# Nanobody side chains at the surface of a carrier domain-containing protein

The target was a carrier domain-containing protein from Chryseobacterium sp. JM1.

Target sequence: MIPSFYVELENIPLTHNGKIDREKLPEISSSDLIKKEYIAPTTDLEKQLVEIWEEILGIGNIGITDNFFELGGNSMNVIRIIGEIQNKMGKLINVGTFLEAPTITELVLVINTLDSGEKKVFKTII

Starting nanobody, numbered sequentially along the chain: EVQLQASGGGLVQAGGSLRLSCAASRSIRAFLLFGWYRQAPGKQRELVASIDIDDKIFYPDSVKGRFAISRDNAENTVYLQMNSLKPEDTAVYYCNTISRNFEEFWGQGTQVTVSS

The predicted pose of the binder on its target:
Amino acid sequence: MIPSFYVELENIPLTHNGKIDREKLPEISSSDLIKKEYIAPTTDLEKQLVEIWEEILGIGNIGITDNFFELGGNSMNVIRIIGEIQNKMGKLINVGTFLEAPTITELVLVINTLDSGEKKVFKTII
Amino acid sequence: EVQLQASGGGLVQAGGSLRLSCAASRSIRAFLLFGWYRQAPGKQRELVASIDIDDKIFYPDSVKGRFAISRDNAENTVYLQMNSLKPEDTAVYYCNTISRNFEEFWGQGTQVTVSS
């Protein structure tokens, strides 16, 4: 008899581009995974960032509250994302700042702070 | 804390080459990532090269094919070889690193001036 655990694990573990966690998910903590919600991008900046993340991570349907590292992102992915933001928007996000703000919602806030003319001397002190 | 010492800048004619060095005060194997950045007068700082602990490398389009980053773990040094230099490469160049604890450290800059 096959248990219906896939209902409790949610069908969400199957990504739209076939990126499967192949049983890496601990079945005991599946309730933590079920609480993840997909929040679609709505602003132009959010949509741009989702496109960049999706291209670099090779997965689809990234929500704006999804954690970059939980999606399987690594340090070189961070650099490529920062590089694409620099290429497309002319803005440099520090790697350390990205690591402390690993969702698109948080990254939008970082980028908007850069638009307000933040002084680099203040950040160096901190 | 780590200190980073960037050196190797100077004046060079367009089409020329320079090699920058970033010497670390500690083993560079302790760090996730090294990067080279540059800032020209009146412009925002920009990333120009990076290398991670697994030797994976990134270059933005502006320098791809002309710049090469490398590291020497025995010398605790990261290098930036800059070839086919253009006047628009004129800037102060900075190195930085990110520790495994996600702390960011910056070296002082070294001036690169490319004359036409």

All structures and binding effects described here were computed, and none has been checked by experiment.

## CDR2 and CDR3 against the target helices

The first mutant changed the binder's Ile57 to Tyr and Phe58 to Tyr, both in CDR2. Ile57 had only brushed target Met76 and Arg80, while Phe58 lay against Ile79, Arg80 and Gly83. Predicted affinity increased, and both changes were kept. Tyr58 preserved the ring's packing and added hydrogen bonds to target Glu84, Asn87 and the Gly83 backbone, whereas Tyr57 stayed peripheral. The new hydroxyl at 58 was the likelier contributor, though the changes were not separated.

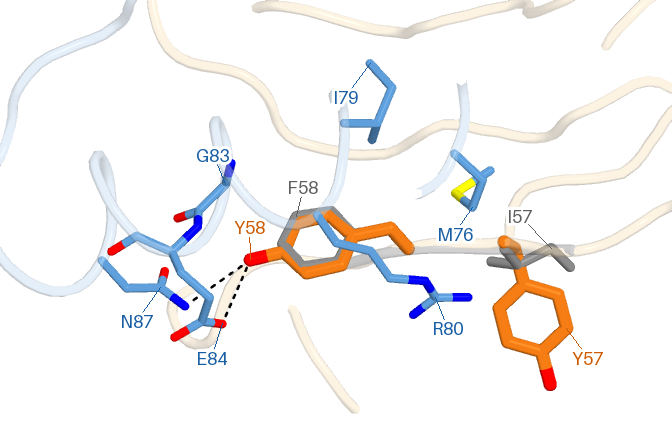
Ile57 to Tyr and Phe58 to Tyr near target Ile79, Arg80, Glu84 and Asn87, with the old binder overlaid on the new pose, old side chains gray, new ones orange and target residues blue. Dashes in these pictures mark polar contacts in a single prediction; the text follows the consensus of the predictions, so the two can differ.

In CDR3, Ile98 to Val was paired with Glu104 to Phe. Ile98 had rested on target Val95, and Glu104 had grazed Asn94, Val95 and Gly96. Computed binding fell sharply relative to the best design so far, and the pair was dropped. The mutant could not be placed reliably on the target, so no contacts explained the loss.

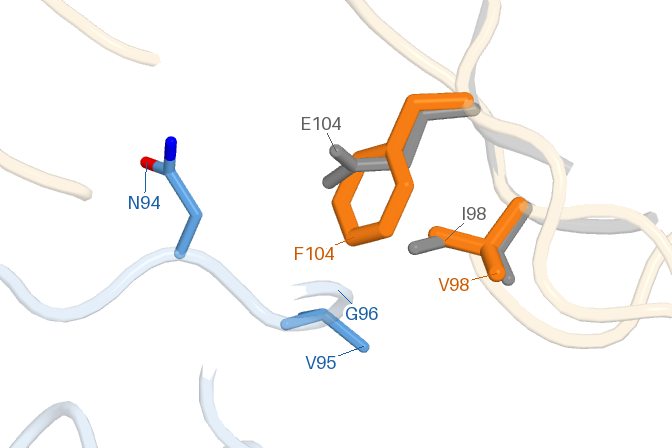
Ile98 to Val and Glu104 to Phe, overlaid on the earlier pose beside target Asn94, Val95 and Gly96.

Ile98 to Leu, made alone, reshaped the same side chain facing target Val95. The modelled interaction got stronger, and the change was carried forward. Leu98 reached target Leu99 as well as Val95. Leucine has the volume of isoleucine but branches farther from the backbone, which probably let it cover more of this hydrophobic patch.

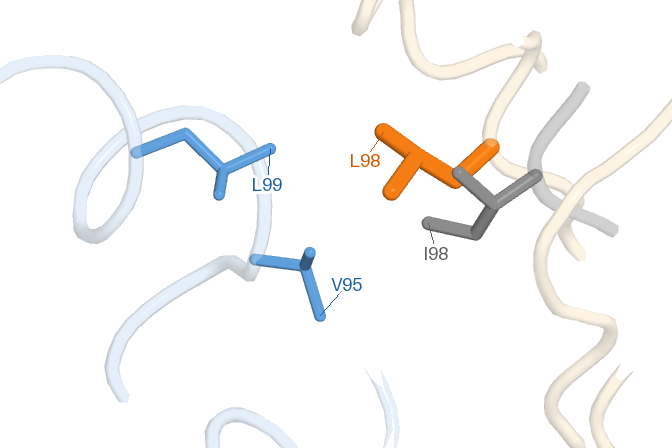
Ile98 to Leu beside target Val95 and Leu99.

## CDR1 and CDR2 around target Ile79

The next mutant combined Ser50 to Val with Tyr58 to His. Both old residues had touched target Ile79, with Tyr58 also covering Arg80 and Gly83. The pair was predicted to destabilize the complex severely and was discarded. No dependable pose emerged, leaving crowding at 50 and a smaller, more polar ring at 58 as possible causes.

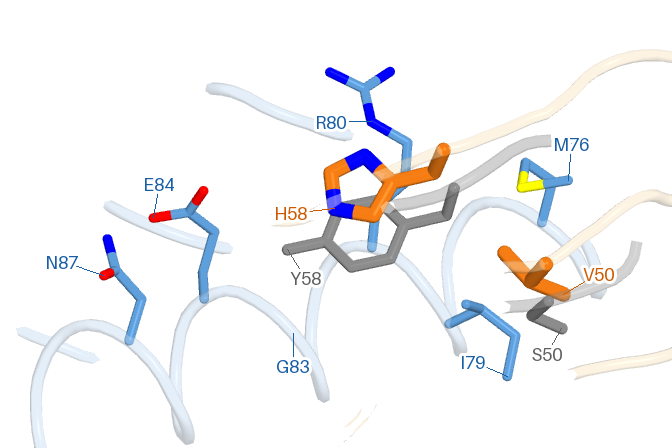
Ser50 to Val and Tyr58 to His near target Ile79, Arg80 and Gly83.

Leu32 to Trp, in CDR1, came with Ser50 to Thr. Leu32 had scarcely reached target Ser75, and Ser50 sat against Ile79. Predicted affinity decreased greatly, so neither change stayed. Trp32 settled onto Ser75 and Thr50 still met Ile79, but the nanobody shifted. Its Leu33 left target Ser75, Tyr57 lost a backbone hydrogen bond to target Arg80, and Glu104 lost one to the backbone of target Gly96. Extra bulk at either position may have pushed the surfaces out of register.

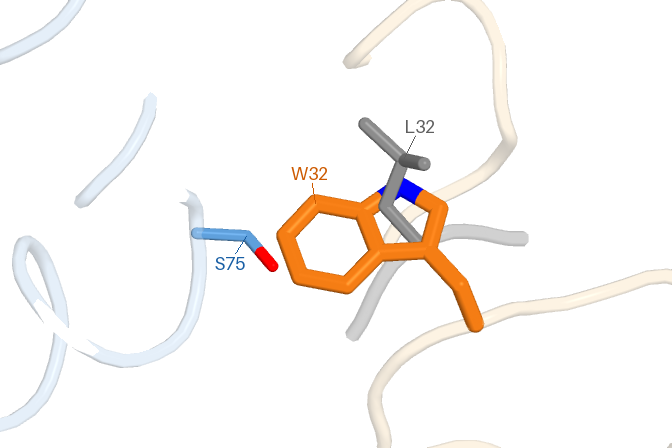
Leu32 to Trp beside target Ser75.

Another mutant changed Leu33 to Val and Tyr57 to Thr. Leu33 had contacted target Ser75, Met76 and Ile79, and Tyr57 had made its backbone hydrogen bond to Arg80. The modelled interaction got weaker, and the best design so far stood. Val33 kept Met76 and Ile79 but missed Ser75, and Thr57 had no consistent partner. Binder Ser50 and Tyr58 both came off target Ile79, although Tyr58 gained packing and hydrogen bonds at Glu84. Looser coverage of Ile79 or the lost bond to Arg80 could have been responsible.

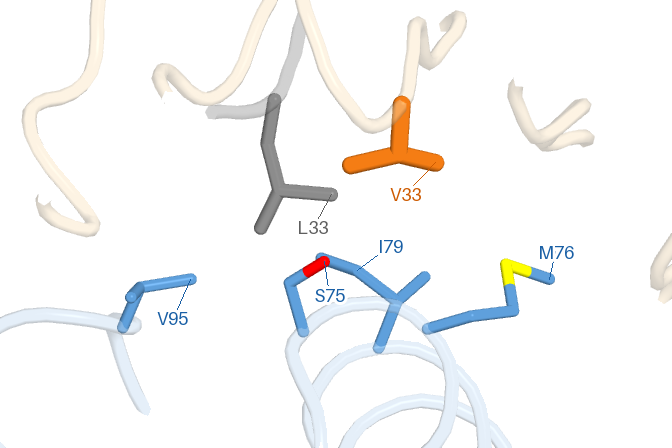
Leu33 to Val among target Ser75, Met76, Ile79 and Val95.

Ser50 to Leu and Tyr58 to Trp then enlarged the serine on target Ile79 and the ring over Ile79, Arg80 and Gly83. Computed binding went down steeply, and both were left behind. There was no trustworthy arrangement to inspect, but the space against this helix may have been too tight for one or both.

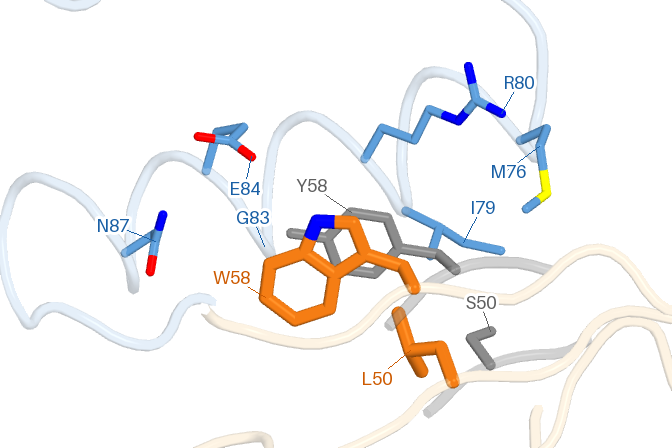
Ser50 to Leu and Tyr58 to Trp near target Ile79, Arg80, Gly83 and Glu84.

## Target Arg80 and the patch around Val95

Lys56 to Asp in CDR2 was tried together with Phe102 to Trp in CDR3. Lys56 had made only glancing contact with target Met76, and Phe102 had leaned on Leu99. The combination was predicted to boost binding and became the best design so far. Asp56 formed a salt bridge with target Arg80, putting a complementary charge where a like charge had been. Trp102 spread across target Phe69, Asn74, Ser75, Val78, Val95 and Leu99, a largely nonpolar surface suited to a broad indole ring. The hydrogen bond from binder Tyr58 to target Glu84 also reappeared. Either change could have helped, and their shares remained unresolved.

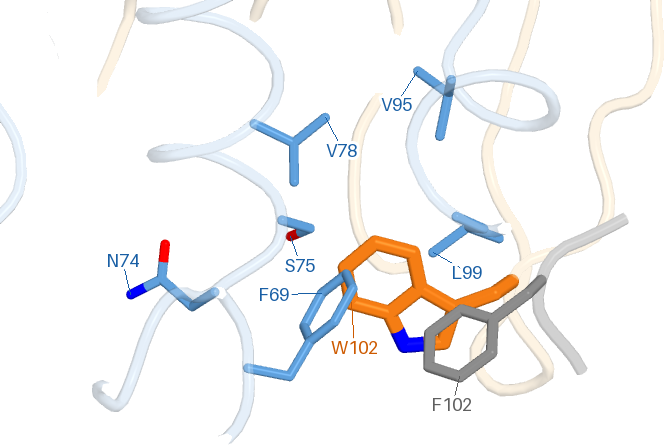
Phe102 to Trp among target Phe69, Asn74, Ser75, Val78, Val95 and Leu99.

Asp56 to Asn was then combined with Glu103 to Asp. Asp56 had held the salt bridge to target Arg80, while Glu103 had no lasting contact with the target. Predicted affinity stayed about level, and the changes were not adopted. Asn56 lay against target Met76 instead, Asp103 remained unengaged, and Ser50 lost its contact with target Ile79. The salt bridge therefore seemed dispensable, which pointed indirectly to Trp102 in the preceding gain.

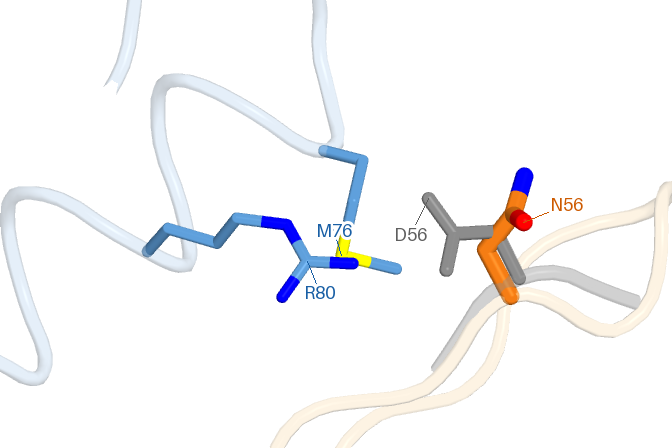
Asp56 to Asn near target Met76 and Arg80.

A single change, Glu104 to Ile, replaced a binder residue that now rested on target Val95. It was predicted to diminish binding markedly and was rejected. Ile104 still touched Val95, but the nanobody moved. Framework residues Tyr37 and Arg45 left target Leu92, binder Glu46 met it instead, and Leu98 lost target Val95. Glutamate's charge or flexibility may have supported the original seating in a way that a nonpolar, beta-branched side chain could not.

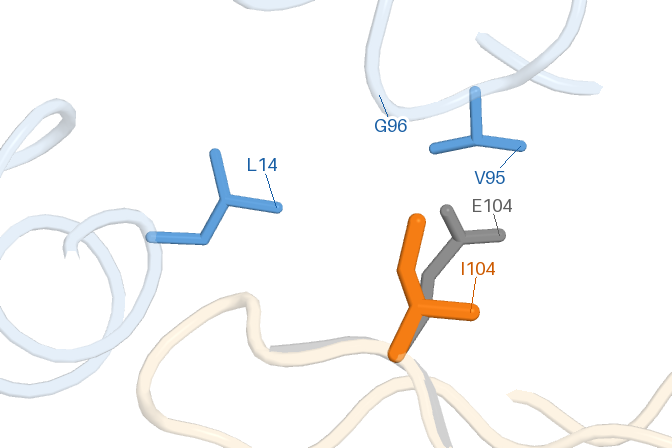
Glu104 to Ile with target Leu14, Val95 and Gly96, the old binder overlaid on the new pose.

## The helical surface from target Ser75 to Val95

Leu32 to Met accompanied Tyr58 to Ser. Leu32 had lain on target Ser75, and Tyr58 had covered Ile79, Arg80 and Gly83 while hydrogen bonding to Glu84, Asn87 and the Gly83 backbone. The modelled interaction became much weaker, and the mutant was set aside. Met32 kept Ser75, but Ser58 only skimmed target Met76 and Arg80. Packing was also lost between binder Asp61 and target Asn87, and between binder Trp102 and target Asn74. Removing the ring was the likelier cause, since serine can neither fill its space nor carry a hydroxyl as far.

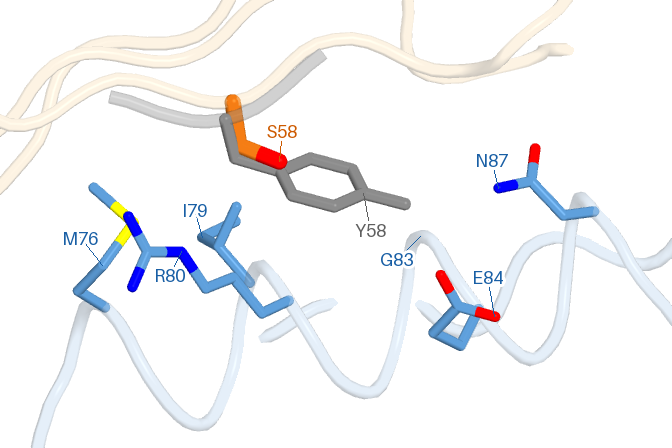
Tyr58 to Ser with target Met76, Ile79, Arg80, Gly83, Glu84 and Asn87.

Leu98 to Arg and Glu104 to Tyr altered CDR3 residues that had both been touching target Val95. Predicted affinity dropped far below that of the best design so far, which was retained. The model gave no convincing pose. A charge at 98 would plausibly be costly against a hydrophobic patch, but replacing Glu104 had already been damaging on its own.

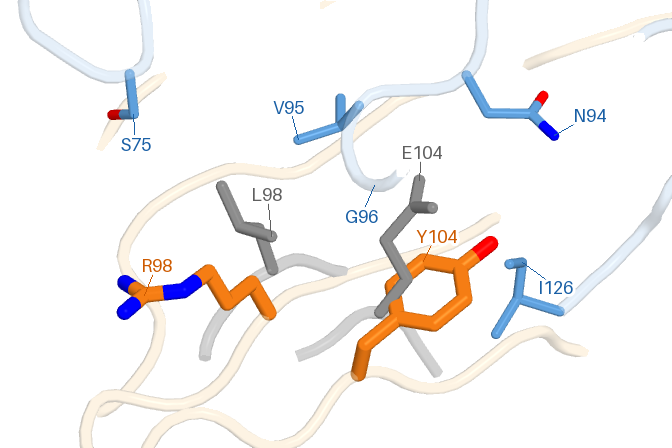
Leu98 to Arg and Glu104 to Tyr, overlaid on the earlier pose near target Asn94, Val95 and Gly96.

Tyr58 to Lys, by itself, exchanged the residue that lay across target Ile79, Arg80 and Gly83 and bonded to Glu84, Asn87 and the Gly83 backbone. This was predicted to destabilize the complex greatly, so tyrosine stayed. No binding mode could be assigned with confidence. Although lysine might have paired with Glu84, it lacked the flat ring and hydroxyl and would have brought a positive charge near Arg80.

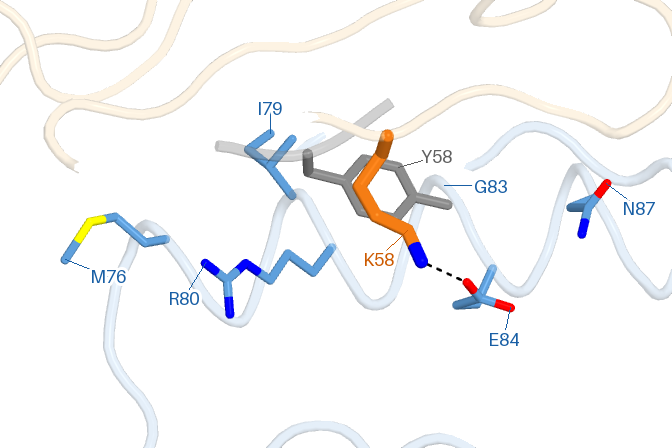
Tyr58 to Lys near target Ile79, Arg80, Gly83, Glu84 and Asn87.

Ser50 to Leu was also made alone, at the binder's contact with target Ile79. Computed binding went down by a wide margin, and serine was kept. The pose was again uncertain, but here the loss belonged to a single change. Together with the valine and threonine mutants, it suggested little room at 50. It also meant that Trp58 could not be blamed for the earlier result on the evidence available.

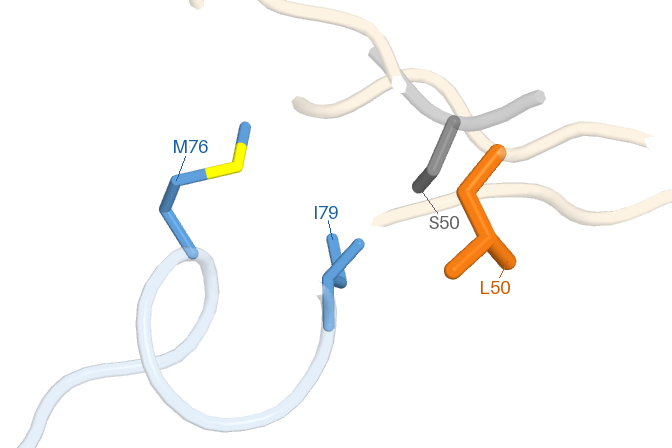
Ser50 to Leu beside target Met76 and Ile79.

In CDR1, Ile28 to Leu was paired with Leu33 to Val. Ile28 had no regular partner on the target, while Leu33 touched Ser75 and Ile79. The modelled interaction was essentially unchanged, and neither change was taken up. Leu28 stayed uninvolved and Val33 kept the same partners, although binder Ser50 and Tyr58 again lost Ile79. This hinted that Tyr57 to Thr had caused the earlier decline with Val33, though the two backgrounds differed.

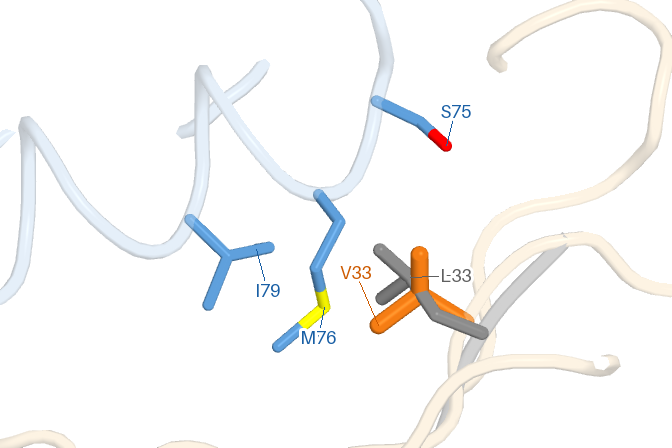
Leu33 to Val near target Ser75, Met76 and Ile79, the old binder overlaid on the new pose.

## The whole interface

The best design overall carried Lys56 to Asp, Ile57 to Tyr, Phe58 to Tyr, Ile98 to Leu and Phe102 to Trp. Its predicted binding was far stronger than that of the starting nanobody, and its interface was modelled with confidence.

Final sequence: EVQLQASGGGLVQAGGSLRLSCAASRSIRAFLLFGWYRQAPGKQRELVASIDIDDDYYYPDSVKGRFAISRDNAENTVYLQMNSLKPEDTAVYYCNTLSRNWEEFWGQGTQVTVSS

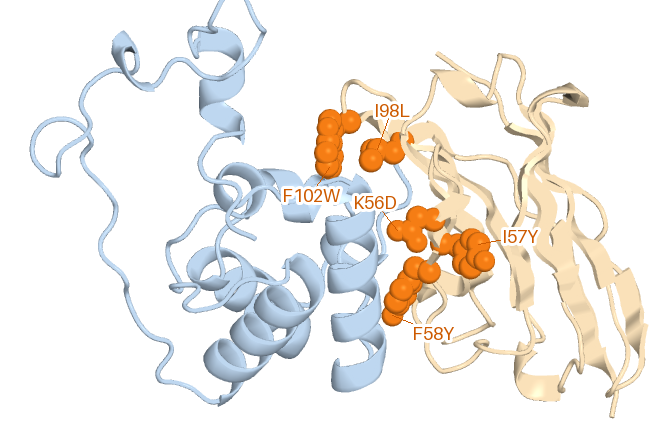
The final complex, with the target pale blue, the binder pale orange and the side chains that differ from the start as orange spheres.

The predictions favored a binder anchored in two places. Along the target helix from Ile79 to Asn87, they preferred tyrosine at binder position 58, combining ring packing with hydrogen bonds, and a small serine at 50. On the hydrophobic patch around target Val95 and Leu99, they preferred leucine at 98 and, probably, tryptophan at 102. Binder Glu104 appeared to preserve the pose that held the framework against target Leu92, and Tyr57 seemed worth keeping.

There was apparent latitude at binder positions 28, 33, 56 and 103, where conservative changes made in pairs had little computed effect. The predictions argued against added bulk at 50, giving up the tyrosine ring at 58 and a hydrophobic replacement at 104, and less certainly against a charge at 98 or a large aromatic at 32.